# Substitutions in a minibinder against a TUDOR domain-containing protein

The target was the hypervirulence associated protein TUDOR domain-containing protein.

Target sequence: MAFSTGDRVQWNTPQGPTQGTVRSTHTDEFEFKGQTFKATDDDPVHEVESEKTGSQAAHHASALEAAPED

Starting binder sequence: ESFLDVFRRKIKQYNSIKNEELRNKISTEISWLNELIDEFEKKGMSKRELRKELMLYYRSFSRKFPGNPEAREIKELFRRILRALQ

Predicted starting complex, target first:
């Protein structure tokens, strides 16, 4: 359950679902914006760029879905 | 210097806290919070708008982890941030 660079993805926020683009993928523990992520091969962490803001965030693949076509 | 710099240092402290299990449980929520702060900086969002968005995040977190002792510290962080933005 992993995505590739350039894939359009969606994740949930308190304001509702939001969309972005995968910019990189980690399969080992790493630090992003001061937050430690325990990425694994089974649940990698993707750096995503938000369509709404242009900001980059990091989320486990398990928290992401392919963006809907709607 | 800025309130946002202090805010981000506080977020970093949660990432380094004593309880690894708590950190893992809330990692998505902390990512949302960091993204919101970036939006505030990039979009020129007013403090009023930021407070409004943070209230939604606080309510979502409170519903997800009601009465959880581990969540108490995170709820306190949200409350401190919300008060500072008034």
């Amino acid at each position: 359950m992993a995505f590739s660079t350039g894939d359009r993805v969606q994740w949930n926020t308190p304001q509702g679902p939001t969309q972005g683009t995968v910019r990189s993928t980690h399969t080992d523990e790493f630090e992003f914006k001061g937050q430690t992520f325990k990425a694994t091969d089974d649940d990698p962490v993707h750096e995503v760029e938000s369509e709404k803001t242009g900001s980059q965030a990091a989320h486990h693949a398990s928290a992401l879905e392919a963006a809907p076509e709607d | 210097e800025s309130f946002l710099d202090v805010f981000r240092r506080k977020i970093k402290q949660y990432n380094s806290i004593k309880n690894e299990e708590l950190r893992n449980k809330i990692s998505t929520e902390i990512s949302w919070l960091n993204e919101l702060i970036d939006e505030f900086e990039k979009k020129g969002m007013s403090k009023r708008e930021l407070r409004k968005e943070l209230m939604l995040y606080y309510r979502s977190f409170s519903r997800k982890f009601p009465g959880n002792p581990e969540a108490r510290e995170i709820k306190e962080l949200f409350r401190r941030i919300l008060r500072a933005l008034q």

All structures and binding outcomes here were computed, and none was measured.

## Along the binder's helices

The short version for step 1, Ser31Thr/Tyr57Phe, was no real change in predicted binding. Helix 2 gained a methyl group and helix 3 lost a hydroxyl. Neither this variant nor the starting design could be placed reliably on the target. The starting design remained the template, the best design so far and the basis for the next step.

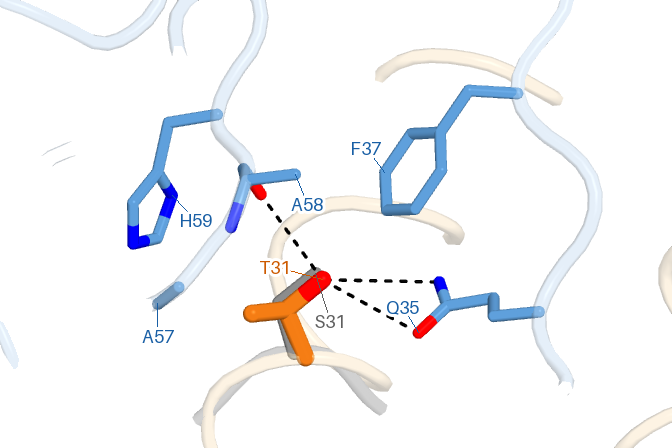
Ser31Thr near target Gln35, Phe37, Ala57, Ala58 and His59, with the old side chain gray, the new one orange and target residues blue. Here and below, any dashes link polar atoms that lie close in one sampled model; a bond that most other predictions lack is treated as absent in the text.

In step 2, Trp32Tyr appeared to leave predicted binding about the same. One aromatic side chain replaced another on helix 2, the binder's position stayed uncertain, and the template was kept.

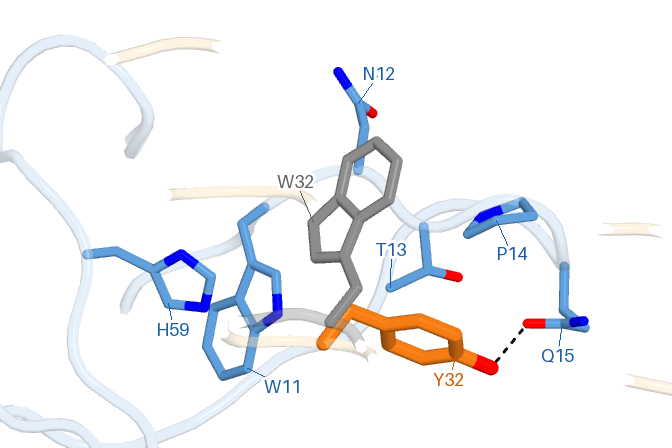
Trp32Tyr beside target Trp11 through Gln15 and His59.

Step 3 gave the mutant Asn15Glu/Tyr57His, whose predicted binding was diminished. It put a negative charge on helix 1 and a smaller polar ring on helix 3, but no dependable contacts explained the loss.

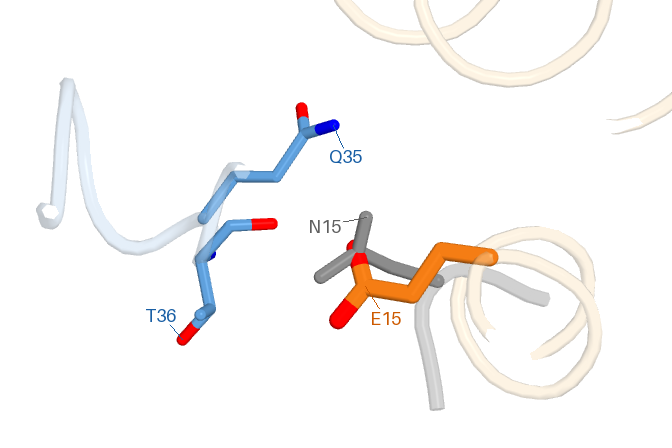
Asn15Glu near target Gln35 and Thr36, with the old binder laid onto the new pose.

For step 4, Lys12Leu/Leu56Phe/Tyr57Leu, predicted affinity went down. These substitutions made helices 1 and 3 more hydrophobic without producing a settled complex, and their effects could not be separated.

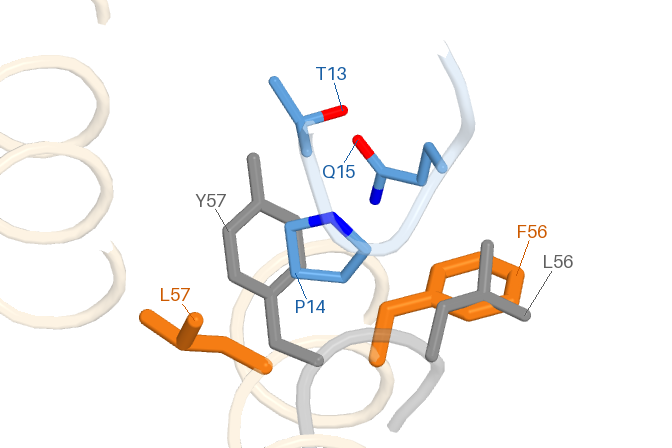
Tyr57Leu and Leu56Phe beside target Thr13, Pro14 and Gln15.

Step 5 looked at Ser27Leu/Glu39Pro/Leu56Phe, and the prediction was reduced binding. Proline lacks the amide hydrogen that helical bonding uses and may have disturbed helix 2, although the added bulk at binder positions 27 and 56 could also have mattered. The docking remained unresolved.

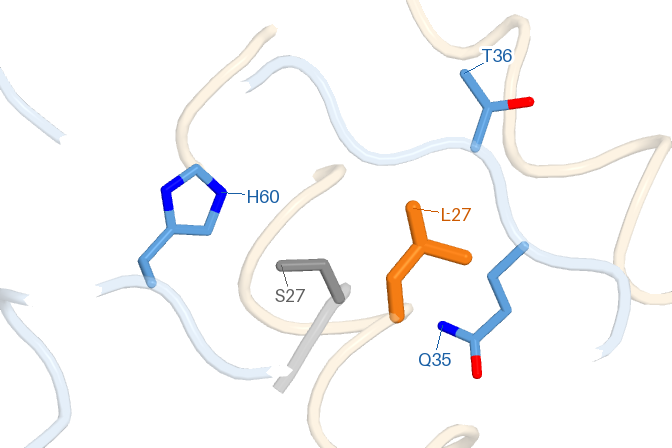
Ser27Leu near target Gln35, Thr36 and His60.

With Asn15Gln in step 6, the binder was expected to bind less tightly. The helix 1 side chain kept its amide and grew by a methylene. Without a credible complex the cost went unexplained, and the starting design was still the template.

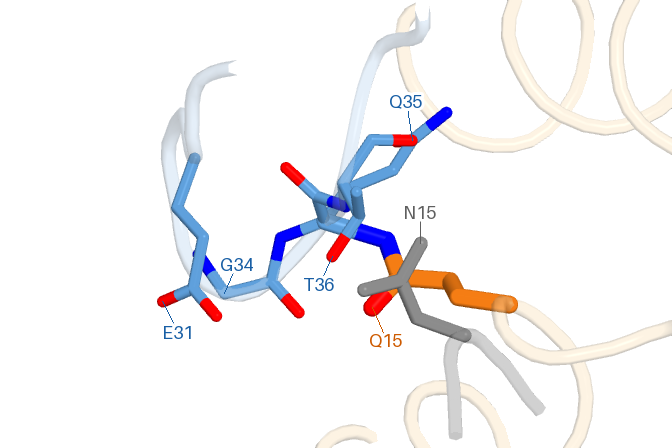
Asn15Gln near target Glu31, Gly34, Gln35 and Thr36.

## Around the target's Trp11 to Gln15 segment

In short, step 7, Trp32Asp, gave better predicted binding and became the template. The binder now took up a defined position, with Asp32 on helix 2 hydrogen bonding to target Trp11 and resting against target Thr13. A short carboxylate can accept a hydrogen bond from an indole, and it probably fitted where tryptophan and tyrosine were too bulky.

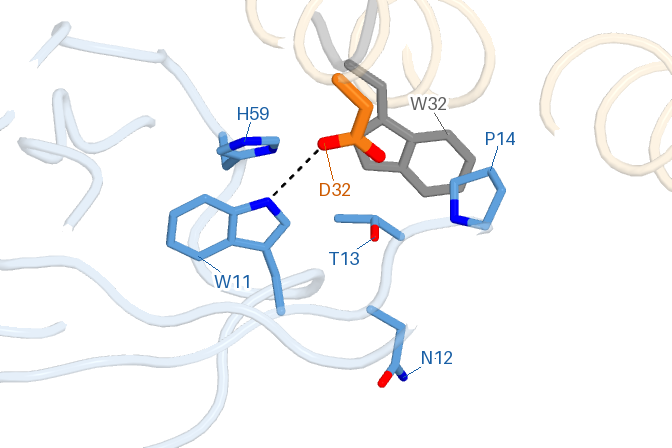
Trp32Asp beside target Trp11 through Pro14 and His59.

Ile11Ser/Glu53Lys, in step 8, appeared to impair predicted binding severely. Binder Ile11 on helix 1 had only grazed target Gln35, while binder Glu53 on helix 3 had packed against target Gln15 and hydrogen bonded to it. The variant no longer docked convincingly. Either the lost hydrophobic bulk or the charge reversal could have been responsible, and neither was kept.

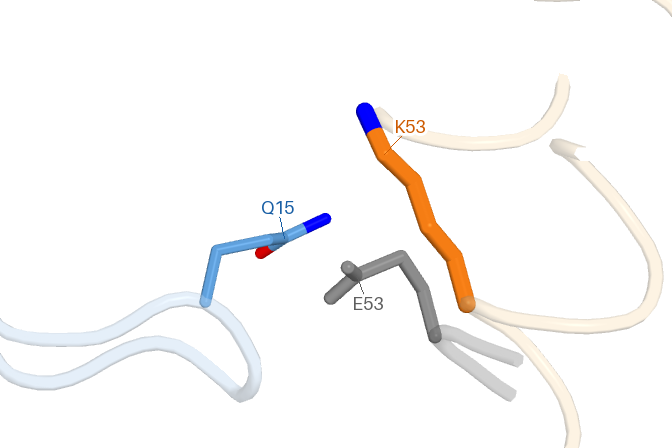
Glu53Lys beside target Gln15.

The step 9 mutant was Tyr14Lys, and its predicted binding was greatly diminished. Binder Tyr14 on helix 1 had made no consistent contact with the target, yet replacing it left the whole placement uncertain. The contacts did not explain this, and the template was unchanged.

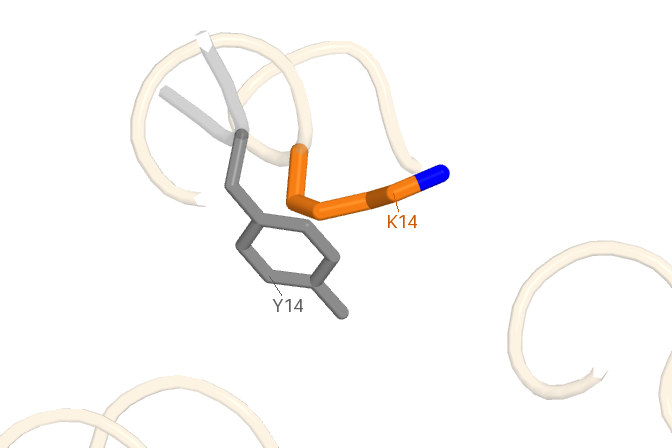
Tyr14Lys, with no target residue close enough to be drawn.

For step 10, Arg23His/Tyr57His/Ser60Phe, predicted affinity went up, and all three were carried forward. On helix 2, His23 still lay against target Lys38 but lacked the arginine's hydrogen bond to the target Thr36 backbone. On helix 3, His57 kept the tyrosine's contact with target Pro14 but not with Gln15, while Phe60 covered target Thr13 as well as the Pro14 that serine had touched.

Binder Lys42 also lost its hydrogen bond to target Ser55, and binder Glu53 its packing against target Gln15. Aromatic rings sit well on proline, so Phe60 may have outweighed these losses, but no variant isolated it.

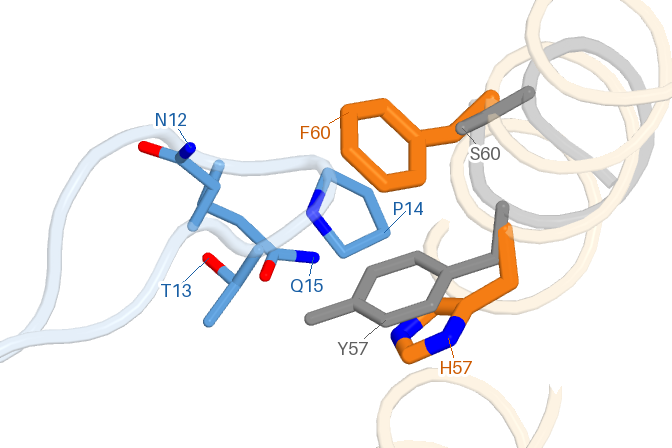
Tyr57His and Ser60Phe beside target Asn12 through Gln15.

Step 11 looked at Glu53Ile, for which the prediction was enhanced binding, and it entered the template. The glutamate's hydrogen bond to target Gln15 gave way to isoleucine packing against the same residue. A nonpolar side chain may have spared the cost of stripping water from a charge beside this loop.

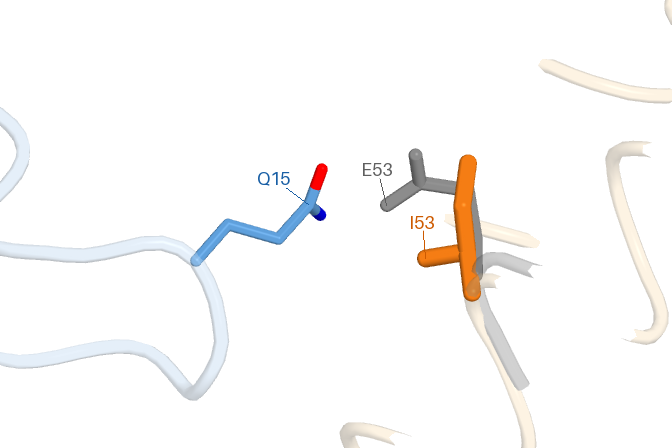
Glu53Ile beside target Gln15.

## Opposite the target's His59 and Gln35

With Lys10Met/Thr28Asn in step 12, the binder was expected to bind more tightly, and both were kept. Neither lysine nor methionine at helix 1 position 10 engaged the target steadily, and Asn28 on helix 2 hydrogen bonded to target His59 as threonine had. The gains lay elsewhere: binder Glu35 bonded to target Ser50 and packed against target Thr53, and binder His57 bonded to target Gln15. That suggested a small reseating of the binder, which either substitution could have caused.

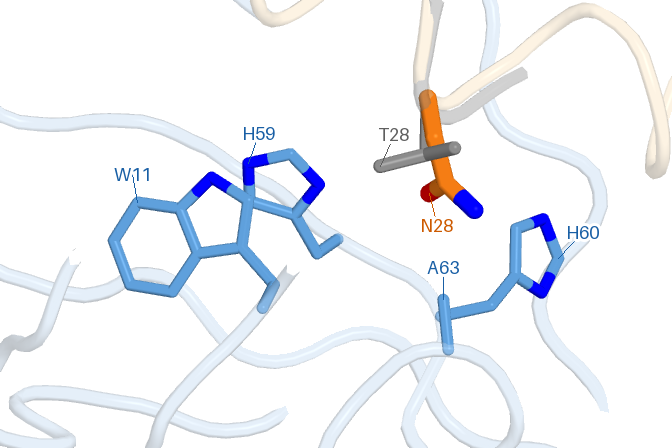
Thr28Asn near target Trp11, His59, His60 and Ala63.

The short version for step 13, Tyr14Lys on this template, was better predicted binding, and it was retained. Tyrosine had by now come to rest against target Gln35. Lysine kept that packing and added hydrogen bonds to Gln35 and the target Thr36 backbone, as suits a long aliphatic chain ending in a donor.

Helix 2 adjusted too. Ser27 gained contact with target Phe37, Asn28 moved its hydrogen bond from target His59 to the His60 backbone, and the Ser27 side chain and Ser31 backbone lost bonds to target Gln35. The same substitution had fared very badly in step 9, so the intervening changes had presumably brought this position within reach of its partners.

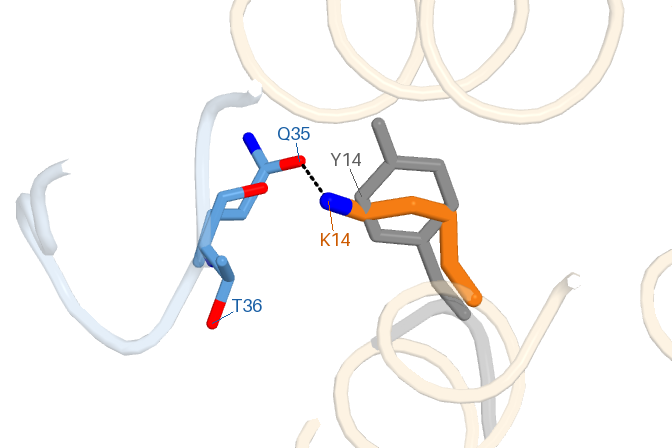
Tyr14Lys beside target Gln35 and Thr36.

## The target's Lys33, Thr53 and Pro14 loops

In step 14, Asp38Phe/Ile53Asn appeared to have little effect on predicted binding, and the template stood. On helix 2, Asp38's salt bridge to target Lys33 was exchanged for phenylalanine packing against target Thr53 and Ser55. Binder Asn53 hydrogen bonded to target Gln15 where isoleucine had packed.

Binder Glu35 gave up its bond to target Ser50 and its packing against Thr53, instead pairing with target Lys33, bonding to Ser55 and touching Ala57. Gains and losses may have cancelled, with one carboxylate standing in for another.

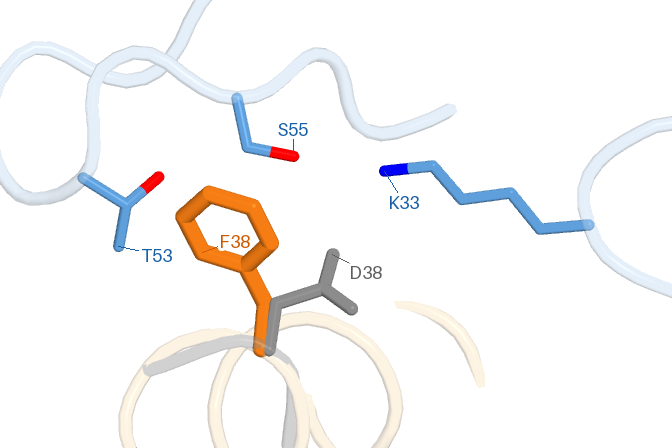
Asp38Phe near target Lys33, Thr53 and Ser55.

Step 15 gave the mutant Phe60Tyr, with predicted binding preserved. Either ring lay against target Pro14, suggesting that the aromatic surface mattered more than the hydroxyl. A new hydrogen bond from binder Lys43 to the target Lys52 backbone brought no evident advantage, so phenylalanine stayed.

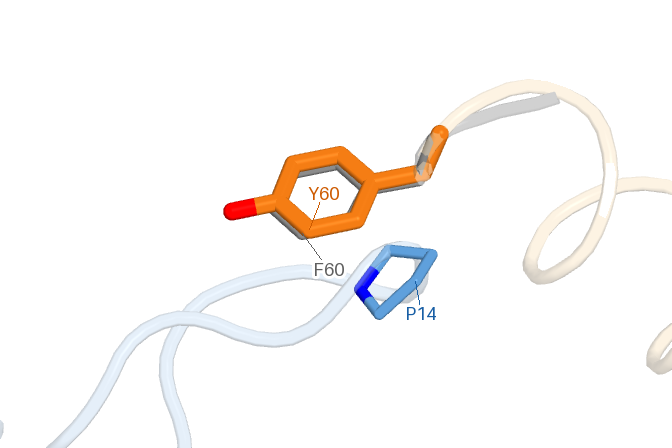
Phe60Tyr beside target Pro14.

For step 16, Glu35Ser, predicted affinity fell. Glutamate had reached from helix 2 to hydrogen bond with target Ser50 and Thr53 and pack against the latter, whereas serine bonded to the target Gln56 backbone. Binder Asp32 gained a bond to target His59, and binder Asn34 engaged target Lys33. However, binder Asn15, Ser31 and Asp32 lost contacts with target Thr36, Gln35 and Thr13, respectively. Serine was probably too short to maintain the arrangement, and glutamate remained.

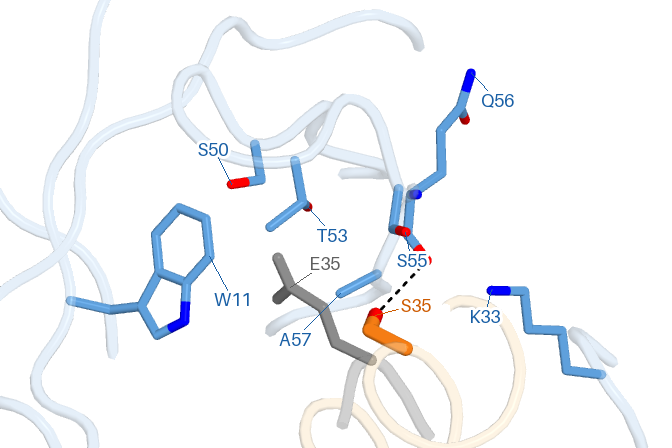
Glu35Ser among target Lys33, Ser50, Thr53, Gln56 and their neighbours.

Step 17 looked at Asn34Gln/Leu36Val on helix 2, and the prediction was enhanced binding, making this the template. Asn34 had only brushed target Lys33 and Gln35, while the longer glutamine packed against Lys33. Val36 just reached target Gln15, where leucine had no lasting target contact. Binder Glu39 also settled against target Thr53, and binder Leu56 against target Pro14 and Gln15. A closer fit to the loops seemed plausible, though neither substitution could be credited alone.

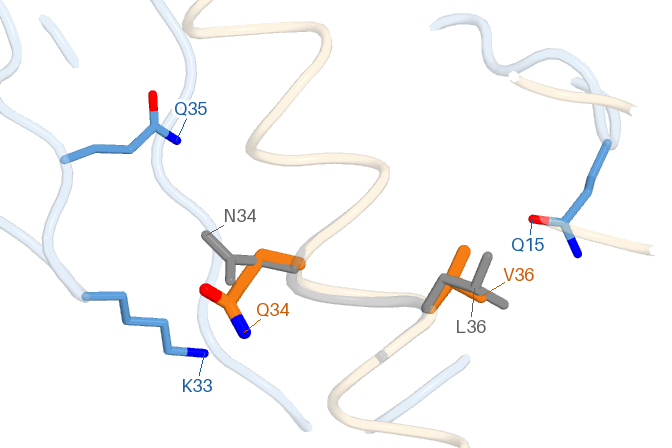
Asn34Gln and Leu36Val near target Gln15, Lys33 and Gln35.

## The target's Gln35 and Trp11 strands

With Lys14Gln in step 18, the binder was expected to bind less tightly, and lysine was kept. Glutamine only skimmed target Gln35 and Thr36, losing lysine's hydrogen bonds to both. Binder Asn28 also lost its packing against target His60, and binder Ser31 its bond to target Gln35. In this setting the position seemed to need lysine's reach, its charged tip, or both.

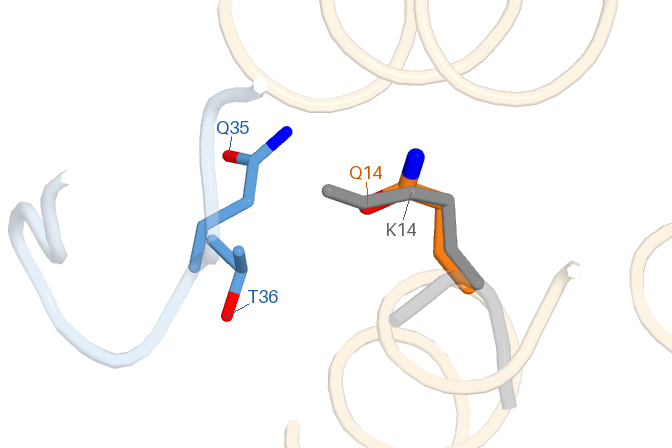
Lys14Gln beside target Gln35 and Thr36.

In short, step 19, Asp32Asn/Leu56Ile, left predicted binding about the same and was not adopted. Binder Asn32 retained the hydrogen bond to target Trp11 and the contact with Thr13, adding a bond to the target Asn12 backbone. Binder Ile56 touched target Pro14 but no longer Gln15, against which binder His57 now packed, and the binder Ser27 backbone lost a bond to target Gln35. Small size and polarity therefore seemed more important than charge at position 32, although the paired substitution could have masked a difference.

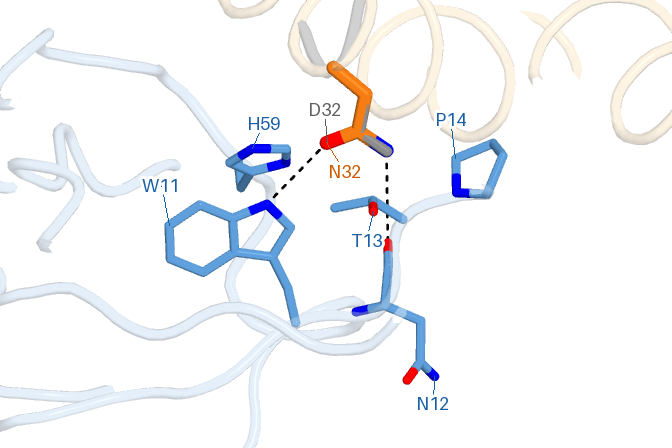
Asp32Asn beside target Trp11 through Pro14 and His59.

## The whole interface

The best design was the template from step 17, with a confidently modelled interface and far better predicted binding than the start. It carried Lys10Met/Tyr14Lys/Arg23His/Thr28Asn/Trp32Asp/Asn34Gln/Leu36Val/Glu53Ile/Tyr57His/Ser60Phe.

Final binder sequence: ESFLDVFRRMIKQKNSIKNEELHNKISNEISDLQEVIDEFEKKGMSKRELRKILMLHYRFFSRKFPGNPEAREIKELFRRILRALQ

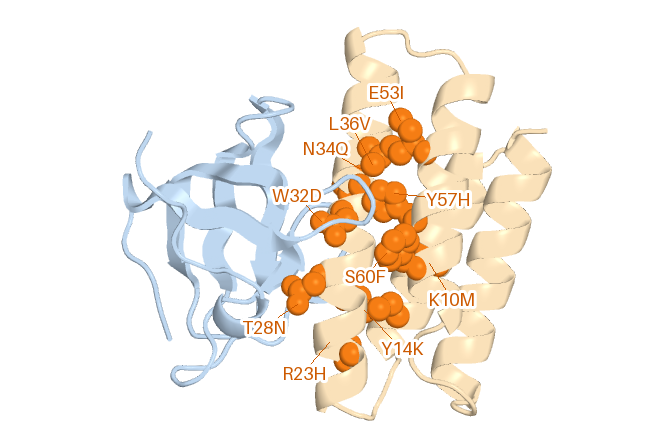
The final complex, with the target pale blue, the binder pale orange and side chains that differ from the start as orange spheres.

The predictions favored a largely polar helix 2, with a short hydrogen bond acceptor at position 32 for target Trp11 and a long carboxylate at 35 for target Ser50 and Thr53. Around them, binder Ser27, Asn28 and Ser31 met the target strands bearing Gln35 and His60, while binder Gln34 and Asp38 met target Lys33.

On helix 1 they favored lysine at 14, once it could reach target Gln35 and Thr36, alongside the binder's original Ile11 and Asn15. On helix 3 they favored packing around target Pro14 and Gln15, supplied by aliphatic side chains at 53 and 56, histidine at 57 and an aromatic ring at 60, though only isoleucine at 53 showed a gain on its own.

The predictions argued against large aromatics at binder position 32, serine at 35, glutamine at 14 or 15, and lysine at 14 before that position touched the target. Serine at 11, proline at 39 and lysine at 53 were also suspect, but each was tested only in combination.